Computed effects of replacements in an antibody against DUF6970 domain-containing protein

The target is the DUF6970 domain-containing protein from Bacteroidota, and its sequence, which may be one domain of the full protein, is: MKRYIILIIGLSIVYISSCQKLNIEKGTPKCITSLIKDFDNSQNCMDSVNVKKYSFQGKIVYVFNPGICGADMTSEVVDYNCNSLGFLGGISGNTIINCEDFSHAKFESVTWEKK

The starting antibody, heavy-chain variable domain then light-chain variable domain, each numbered sequentially from its own first residue, is: VH: QVQLQQPGAELVKPGASVKLSCKASGYDIAVYFMNWVKQRPGQGLEWIGNIRAYNGDINYNERFKSKATLTVDTSSSTAYMQLSSLTSDDSAVYYCARPSLGVGGLAYWGQGTLVTVSA VL: EIVMTQAAPSVPVTPGESVSISCRSSKSLVDSNGVNFLYWFLQRPGQSPQLLIYRVSNRYSGVPDRFSGSGSGTAFTLRISRVEAEDVGVYYCLQGLEYPYTFGAGTKLELK

Predicted structure:
Amino acid sequence: MKRYIILIIGLSIVYISSCQKLNIEKGTPKCITSLIKDFDNSQNCMDSVNVKKYSFQGKIVYVFNPGICGADMTSEVVDYNCNSLGFLGGISGNTIINCEDFSHAKFESVTWEKK
Amino acid sequence: QVQLQQPGAELVKPGASVKLSCKASGYDIAVYFMNWVKQRPGQGLEWIGNIRAYNGDINYNERFKSKATLTVDTSSSTAYMQLSSLTSDDSAVYYCARPSLGVGGLAYWGQGTLVTVSA
Amino acid sequence: EIVMTQAAPSVPVTPGESVSISCRSSKSLVDSNGVNFLYWFLQRPGQSPQLLIYRVSNRYSGVPDRFSGSGSGTAFTLRISRVEAEDVGVYYCLQGLEYPYTFGAGTKLELK
């Protein structure tokens, strides 16, 4: 969208759209930004879809939350080099990442949120 | 609109090499492992290996380590597998596949390239 | 290397019946985090494999709820309730716990 411009002017343009820029937190590693772009494009759900940053086991990790539109969804935990550390939730209700309960993680910020 | 595009077929002679391509669109090819899978006619699936360009990570099934060489050209968004010293045992369909975030596994597949090794 | 065994090479079925397809692993597929890395695929005739079930029991996007997965560390079952003609094909299990990733030999679902 480039621009909202839309609006106004000759107007109908407004509907086009763009490139809504992804509001990704400044300082997010490039590989995480690339994963977020793919995640945004692959998720049809619009409710509670986001990526949150945590401190866990002395390192920054990112939790990719797929939202609440499906049953038995899992959230993938990814380190700052985009290595998968595992999955939370699902039918099993898993809470363990790297041999430790993820409830010990410290929430830092919301890295990105879908609409 | 993740897509993995592969040529439909390659006809090659015994002893030659072939370089199979898998063109990725709709995502950044560098950040996911690209996996390669072999399927001989009427047979099951064999994992050959995978590669992720971001970190230069390459993993081979030992059975294919001297047969296959995996590379990625990020500028063209294309993964490659070169198969060397071809024999009739290499006649198969070769798939590229990548995981999906949150899912793992092999969520997106190319349509496969049929390699026929024939004199 | 983890050996994946699908003991039945084929299963005949009448449309509307329910069927189960079994898969065993030579080693537990549960990692140190308690996550089980068992996947199910369907390959219809002339098509690429498609993911059905990930990590034992989770349906992939767009997969009908008549498909369900269950299992433990080494024994797994894919259940298809009310089989339809479009379910014909070969079903593969895959372990994604450790390299090399390995598939079962496949179980072909055939209409009677």

Every structure and every binding effect described here comes from computation; none has been measured.

The first mutant changes S to K at position 100 of the heavy-chain, in CDR-H3. It is more likely to bind than the starting antibody, by the model. S100 has no lasting contact with the target, whereas K100 just reaches target S42. A plausible reason is length: lysine can extend to a polar surface that serine is too short to meet. K100 is carried forward, and this mutant becomes the current lead.

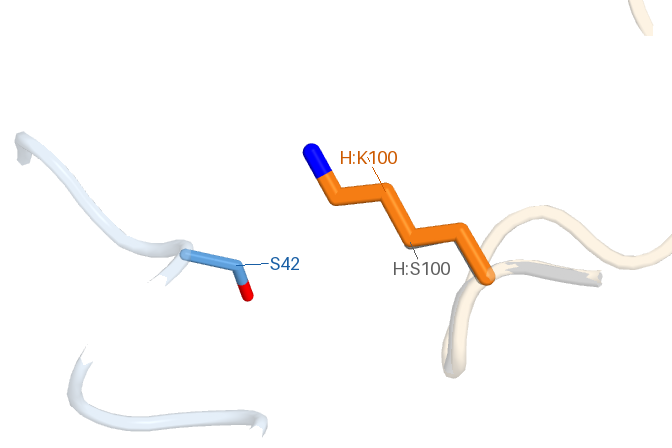
Heavy-chain S to K at position 100, with the old side chain in gray, the new one in orange and target residue S42 in blue. In every panel, a dashed line is a polar contact in that particular model; the text follows the consensus of the predictions, so the two can differ.

The next mutant makes two heavy-chain replacements, Y to F at position 54 in CDR-H2 and K to Y at position 100. Together they are predicted to be severely damaging, and the current lead stays. In the lead, Y54 sits against target C31 and N81, and K100 lightly touches S42. The model settles on no reliable placement for the mutant, so there are no new contacts to compare. The pair removes a hydroxyl at one position and a positive charge at the other, and either loss could matter; the result does not separate them.

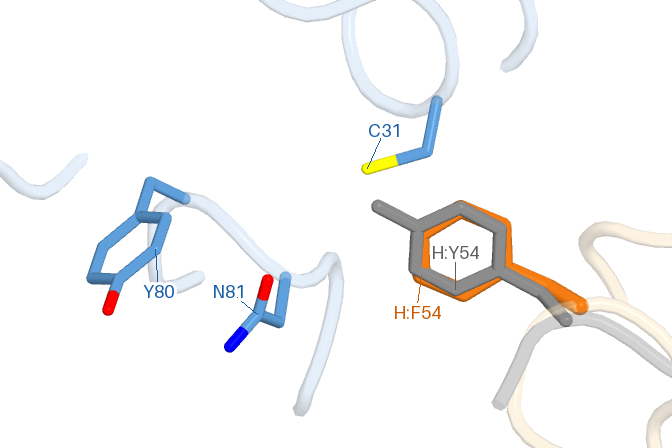
Heavy-chain Y to F at position 54, near target residues C31, Y80 and N81.

Another mutant alters neighboring residues at the tip of the heavy-chain CDR-H3: L to T at position 101 and G to P at position 102. It is much less likely to bind, by the model, and neither replacement is kept. L101 lies against target L35, F39, F64 and E76, while the backbone of G102 hydrogen-bonds to T74 and E76. Again the mutant has no dependable modelled pose. Proline has less capacity for backbone hydrogen bonding than glycine, which may contribute, but the smaller, more polar T101 is also a suspect.

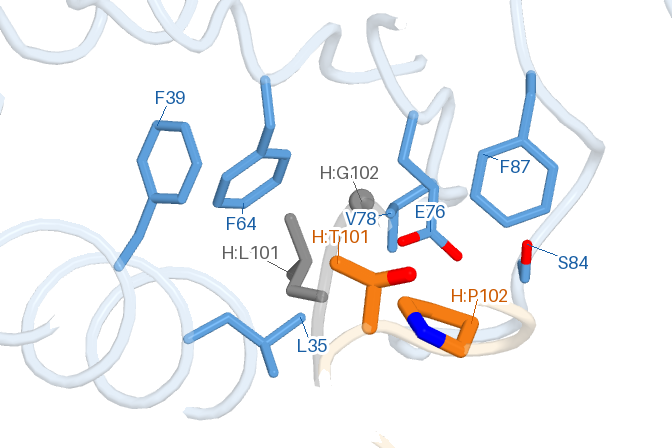
Heavy-chain L to T at position 101 and G to P at position 102, laid onto the earlier design's pose near target residues L35, F39, F64, E76, V78, S84 and F87.

The following mutant puts W in place of L at heavy-chain position 101 and W in place of S at light-chain position 32, in CDR-L1. This combination is predicted to be strongly damaging, so the current lead is unchanged. L101 has the hydrophobic contacts just described, and light-chain S32 only grazes target C99. The model gives no trustworthy position for either tryptophan. Both replacements add a great deal of bulk, and one or both may simply be too large for the space available.

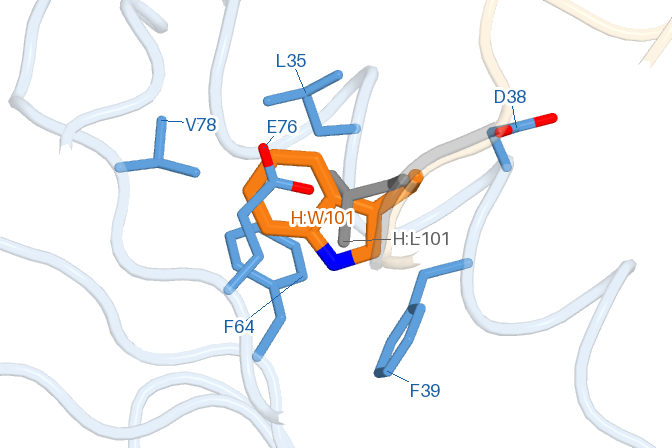
Heavy-chain L to W at position 101, laid onto the earlier design's pose near target residues L35, D38, F39, F64, E76 and V78.

Next come two heavy-chain replacements, R to K at position 52 in CDR-H2 and V to T at position 103 in CDR-H3. The pair is predicted to be tolerated, with binding about as likely as before, and the current lead is retained. R52 hydrogen-bonds through its side chain to the backbone of target C82 and to N83; K52 does the same. Position 103 brushes F87 with either residue, and heavy-chain N55 gains a hydrogen bond to N83. Lysine keeps arginine's positive charge, which probably helps it stand in here.

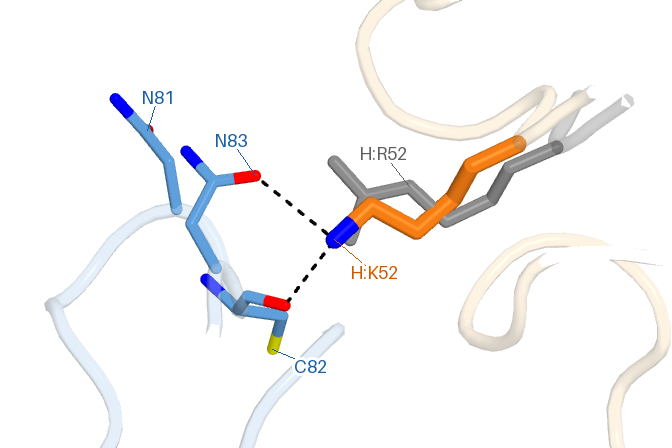
Heavy-chain R to K at position 52, near target residues N81, C82 and N83.

A further mutant changes R to Y at heavy-chain position 52 and S to F at light-chain position 32. By the model it is far less likely to bind, and the lead keeps R52 and S32. The lead's R52 holds the backbone of C82 and the side chain of N83, and S32 has its slight contact with C99; no reliable pose emerges to show what replaces them. Tyrosine lacks the positive charge shared by arginine and lysine, a possible reason, although the bulky F32 came along and cannot be ruled out.

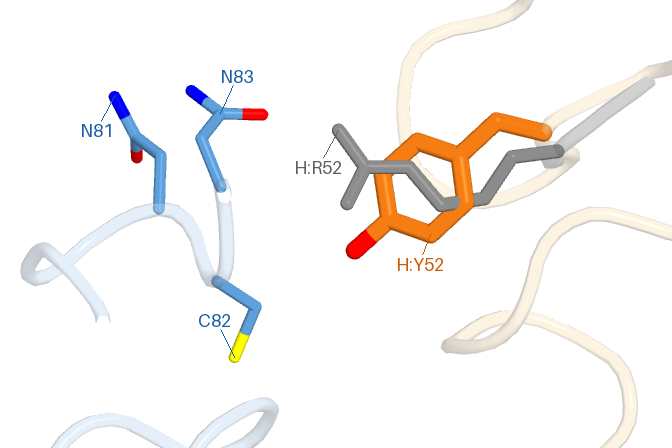
Heavy-chain R to Y at position 52, laid onto the earlier design's pose near target residues N81, C82 and N83.

The next mutant combines Y to Q at heavy-chain position 32, in CDR-H1, with V to T at heavy-chain position 103. The combination is predicted to be advantageous, and both replacements pass into a new current lead. Y32 packs against target L35 and D38 and also hydrogen-bonds to D38. Q32 gives up the packing but keeps the hydrogen bond, while T103 touches F87 as lightly as V103 did. The contacts alone do not explain a gain. Glutamine may suit this polar, acidic neighbor with less bulk, but its effect is not isolated from that of T103.

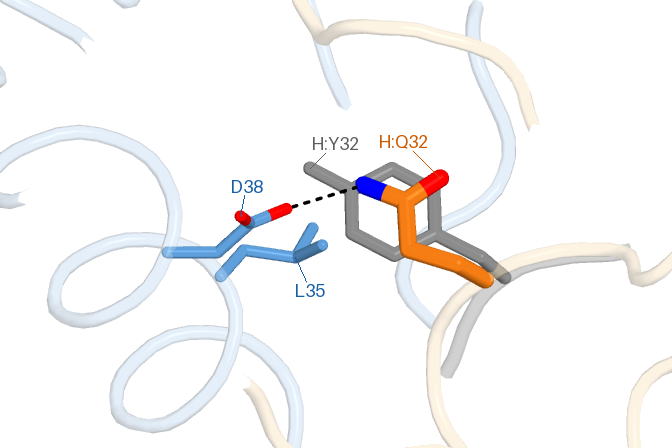
Heavy-chain Y to Q at position 32, near target residues L35 and D38.

Heavy-chain position 52 is changed again, R to K, this time with Y to L at light-chain position 101 in CDR-L3. This mutant is predicted to be much less likely to bind, and the current lead stands. R52 makes its usual hydrogen bonds to C82 and N83, whereas light-chain Y101 has no lasting contact with the target. There is no confident placement to compare. Because K52 is tolerated in an earlier pairing, suspicion falls on L101 of the light-chain, perhaps because losing an aromatic ring disturbs the antibody itself; the target contacts cannot show this.

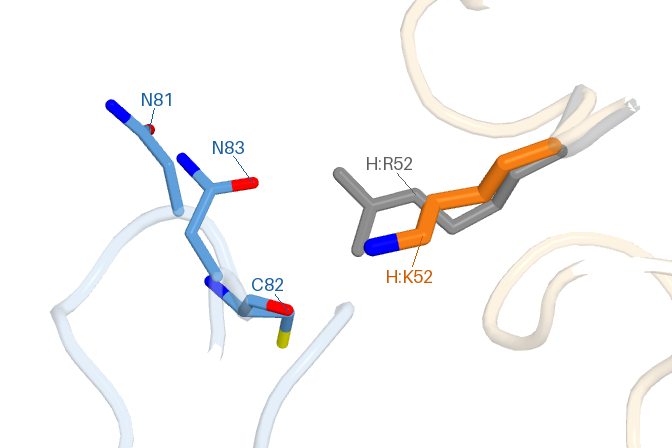
Heavy-chain R to K at position 52, laid onto the earlier design's pose near target residues N81, C82 and N83.

Another mutant carries N to Q at heavy-chain position 55, in CDR-H2, and S to I at light-chain position 32. Its replacements are predicted to be tolerated, neither helping nor hurting noticeably, and they are not carried forward. N55 has no steady partner on the target, and Q55 gains only a glancing touch on N81. On the light-chain, I32 packs more fully against C99 than S32 does. The extra hydrophobic contact is small and apparently buys little.

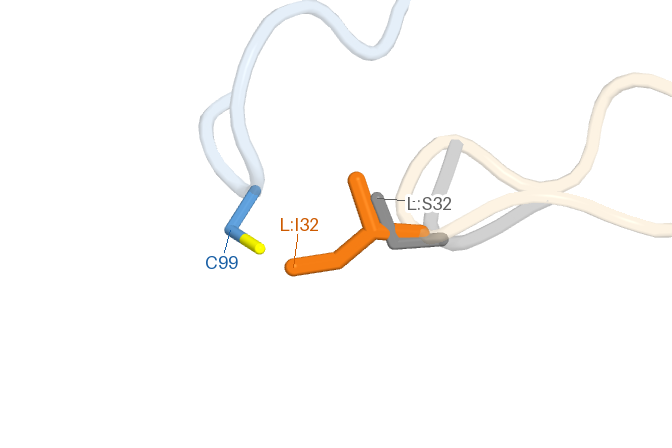
Light-chain S to I at position 32, near target residue C99.

Two light-chain replacements follow: Y to Q at position 54, in the framework, and S to F at position 57, in CDR-L2. The model sees essentially no change in the likelihood of binding, so the current lead remains. Y54 lightly touches target T74, and Q54 loses that touch. S57 skims I91, while F57 packs against it, as expected when a large hydrophobic ring replaces a small polar group. The minor loss and the minor gain may offset each other.

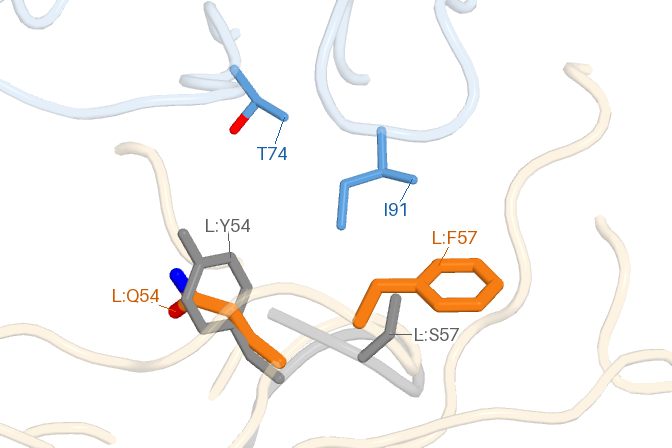
Light-chain Y to Q at position 54 and S to F at position 57, near target residues T74 and I91.

The next mutant has a single replacement, N to L at light-chain position 33 in CDR-L1. It is predicted to be highly damaging, and N33 stays in the lead. The N33 side chain hydrogen-bonds to the backbone of target L85 and N98 and packs on I96 and I97. L33 still packs, now on I97 and N98, but has no hydrogen bonds, and light-chain F37 loses its packing on F87. Since nothing else is changed, the result points to this position: a side chain that cannot hydrogen-bond seems a poor match for exposed backbone groups.

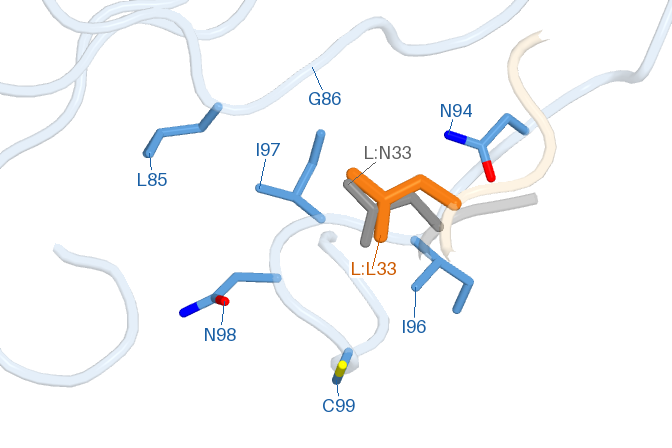
Light-chain N to L at position 33, near target residues L85, G86, N94, I96, I97, N98 and C99.

A different mutant pairs two heavy-chain replacements, V to T at position 31 in CDR-H1 and R to N at position 98 in CDR-H3. Together they make binding much less likely, by the model, and the lead is unaltered. V31 packs on target C31, S34 and L35, and R98 forms a salt bridge with D38. The mutant yields no pose firm enough to read. Asparagine has no charge and cannot form that salt bridge, a likely contributor, though the more polar T31 may share the blame.

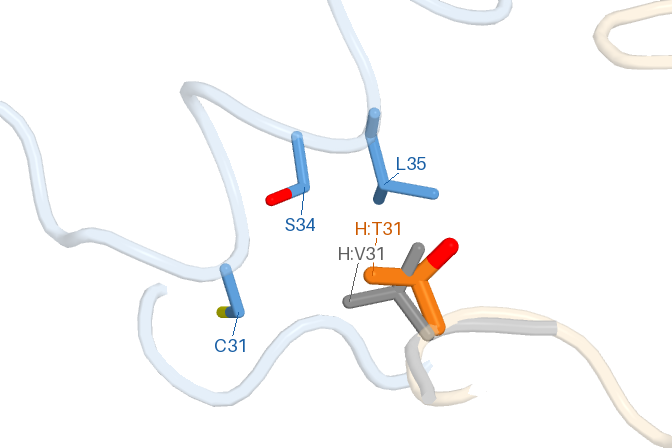
Heavy-chain V to T at position 31, laid onto the earlier design's pose near target residues C31, S34 and L35.

The tip of the heavy-chain CDR-H3 changes once more, with L to I at position 101 and G to N at position 102. This pair is predicted to be advantageous, and both replacements enter a new current lead. I101 keeps the packing on L35, F39 and F64 but gives up E76. N102 retains the backbone hydrogen bonds to T74 and E76, adds side-chain hydrogen bonds to the backbone of F64, T74 and E76, and packs on S75. The polar side chain that glycine lacks probably accounts for much of the gain, though I101 is not tested alone.

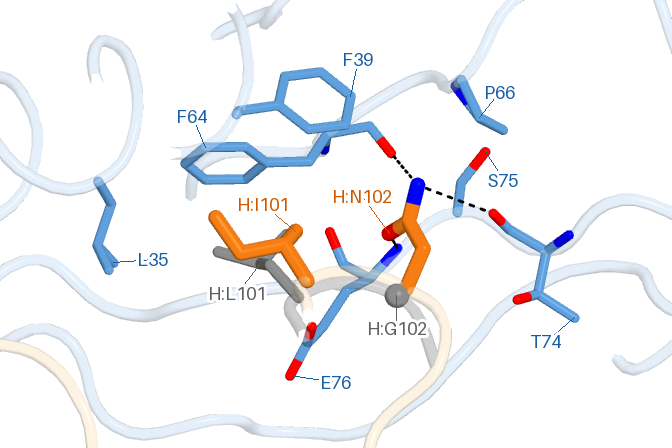
Heavy-chain L to I at position 101 and G to N at position 102, near target residues L35, F39, F64, P66, T74, S75 and E76.

The next mutant returns to the light-chain, with N to D at position 33 and S to A at position 57. It is more likely to bind than the current lead, by the model, and takes its place with both replacements. N33 hydrogen-bonds to the backbone of L85 and N98; D33 bonds to the backbone of N98 and C99 and packs on I96, I97 and N98. A57 merely skims I91, as S57 did. Elsewhere, light-chain N58 gains a hydrogen bond to the backbone of I91, and heavy-chain I101 now packs on D38. Aspartate, like asparagine, is small and can hydrogen-bond, which fits the failure of leucine here, but the pair is not separated.

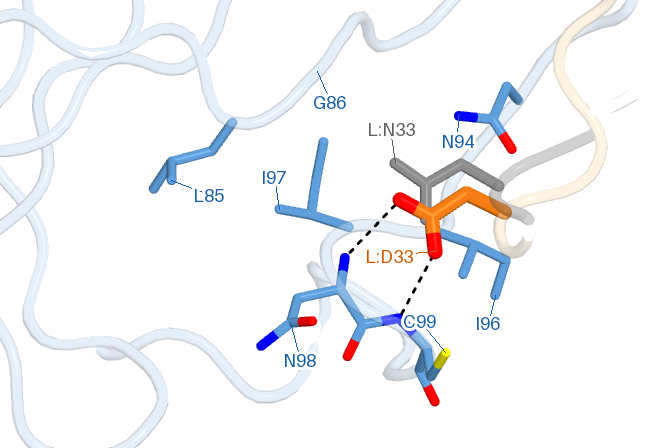
Light-chain N to D at position 33, near target residues L85, G86, N94, I96, I97, N98 and C99.

Another mutant brings K to R at position 100 and G to L at position 104, both in the heavy-chain CDR-H3. The two together are predicted to be severely damaging, and neither is kept. K100, by now hydrogen-bonded to the backbone of S42, is replaced by an R100 that makes the same bond and also packs on S42. L104 packs on F87, which G104 only grazes. Yet I101 loses L35 and D38 while gaining E76, and N102 loses its packing on T74. The bulk of leucine in place of glycine may disturb the loop, but the contacts do not prove which replacement is at fault.

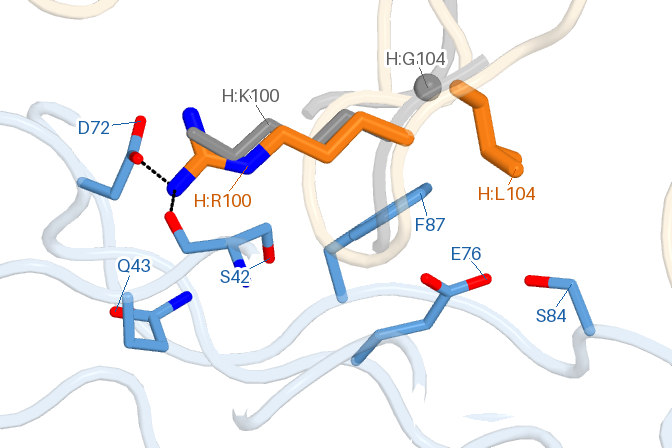
Heavy-chain K to R at position 100 and G to L at position 104, near target residues S42, Q43, D72, E76, S84 and F87.

The best design overall is therefore the lead with heavy-chain Q32, K100, I101, N102 and T103 and light-chain D33 and A57. It is predicted to be far more likely to bind than the starting antibody. Its sequence, heavy-chain then light-chain, is: VH: QVQLQQPGAELVKPGASVKLSCKASGYDIAVQFMNWVKQRPGQGLEWIGNIRAYNGDINYNERFKSKATLTVDTSSSTAYMQLSSLTSDDSAVYYCARPKINTGGLAYWGQGTLVTVSA VL: EIVMTQAAPSVPVTPGESVSISCRSSKSLVDSDGVNFLYWFLQRPGQSPQLLIYRVANRYSGVPDRFSGSGSGTAFTLRISRVEAEDVGVYYCLQGLEYPYTFGAGTKLELK

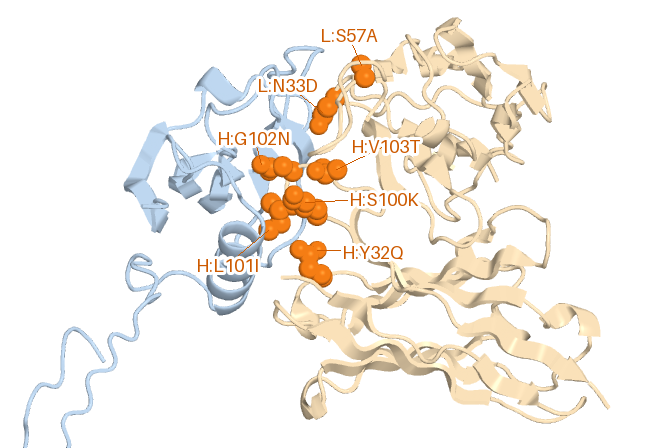
The whole final complex, with the target in pale blue, the antibody in pale orange and the side chains that differ from the start shown as orange spheres.

For this target, the predictions favor a heavy-chain that combines charge, hydrogen bonding and modest hydrophobic packing. At position 98, arginine pairs with target D38, and an uncharged residue looks risky. At position 52, a positive charge serves C82 and N83; arginine is the safer choice, with lysine tolerated in one of its two pairings. Position 100 favors lysine near S42, while tyrosine and arginine appear only in failed pairs. Position 101 suits a mid-sized aliphatic residue facing L35, F39 and F64; threonine and tryptophan both occur in damaging combinations. Position 102 favors asparagine, whose side chain and backbone both hydrogen-bond to the target, and proline is best avoided. V31 and Y54 are worth keeping for their packing, and glutamine at position 32 is favored beside D38, though never tested alone.

On the light-chain, position 33 calls for a small side chain able to hydrogen-bond to the backbone around N98, with aspartate favored and leucine the clearest choice to avoid. R55, which hydrogen-bonds to T74 and packs on F87, and F37, which also packs on F87, remain untested but support the modelled interface. Large aromatic residues at position 32, leucine at light-chain position 101 and bulk at heavy-chain position 104 all deserve caution, since each appears in a damaging pair that leaves its own share of the harm unsettled.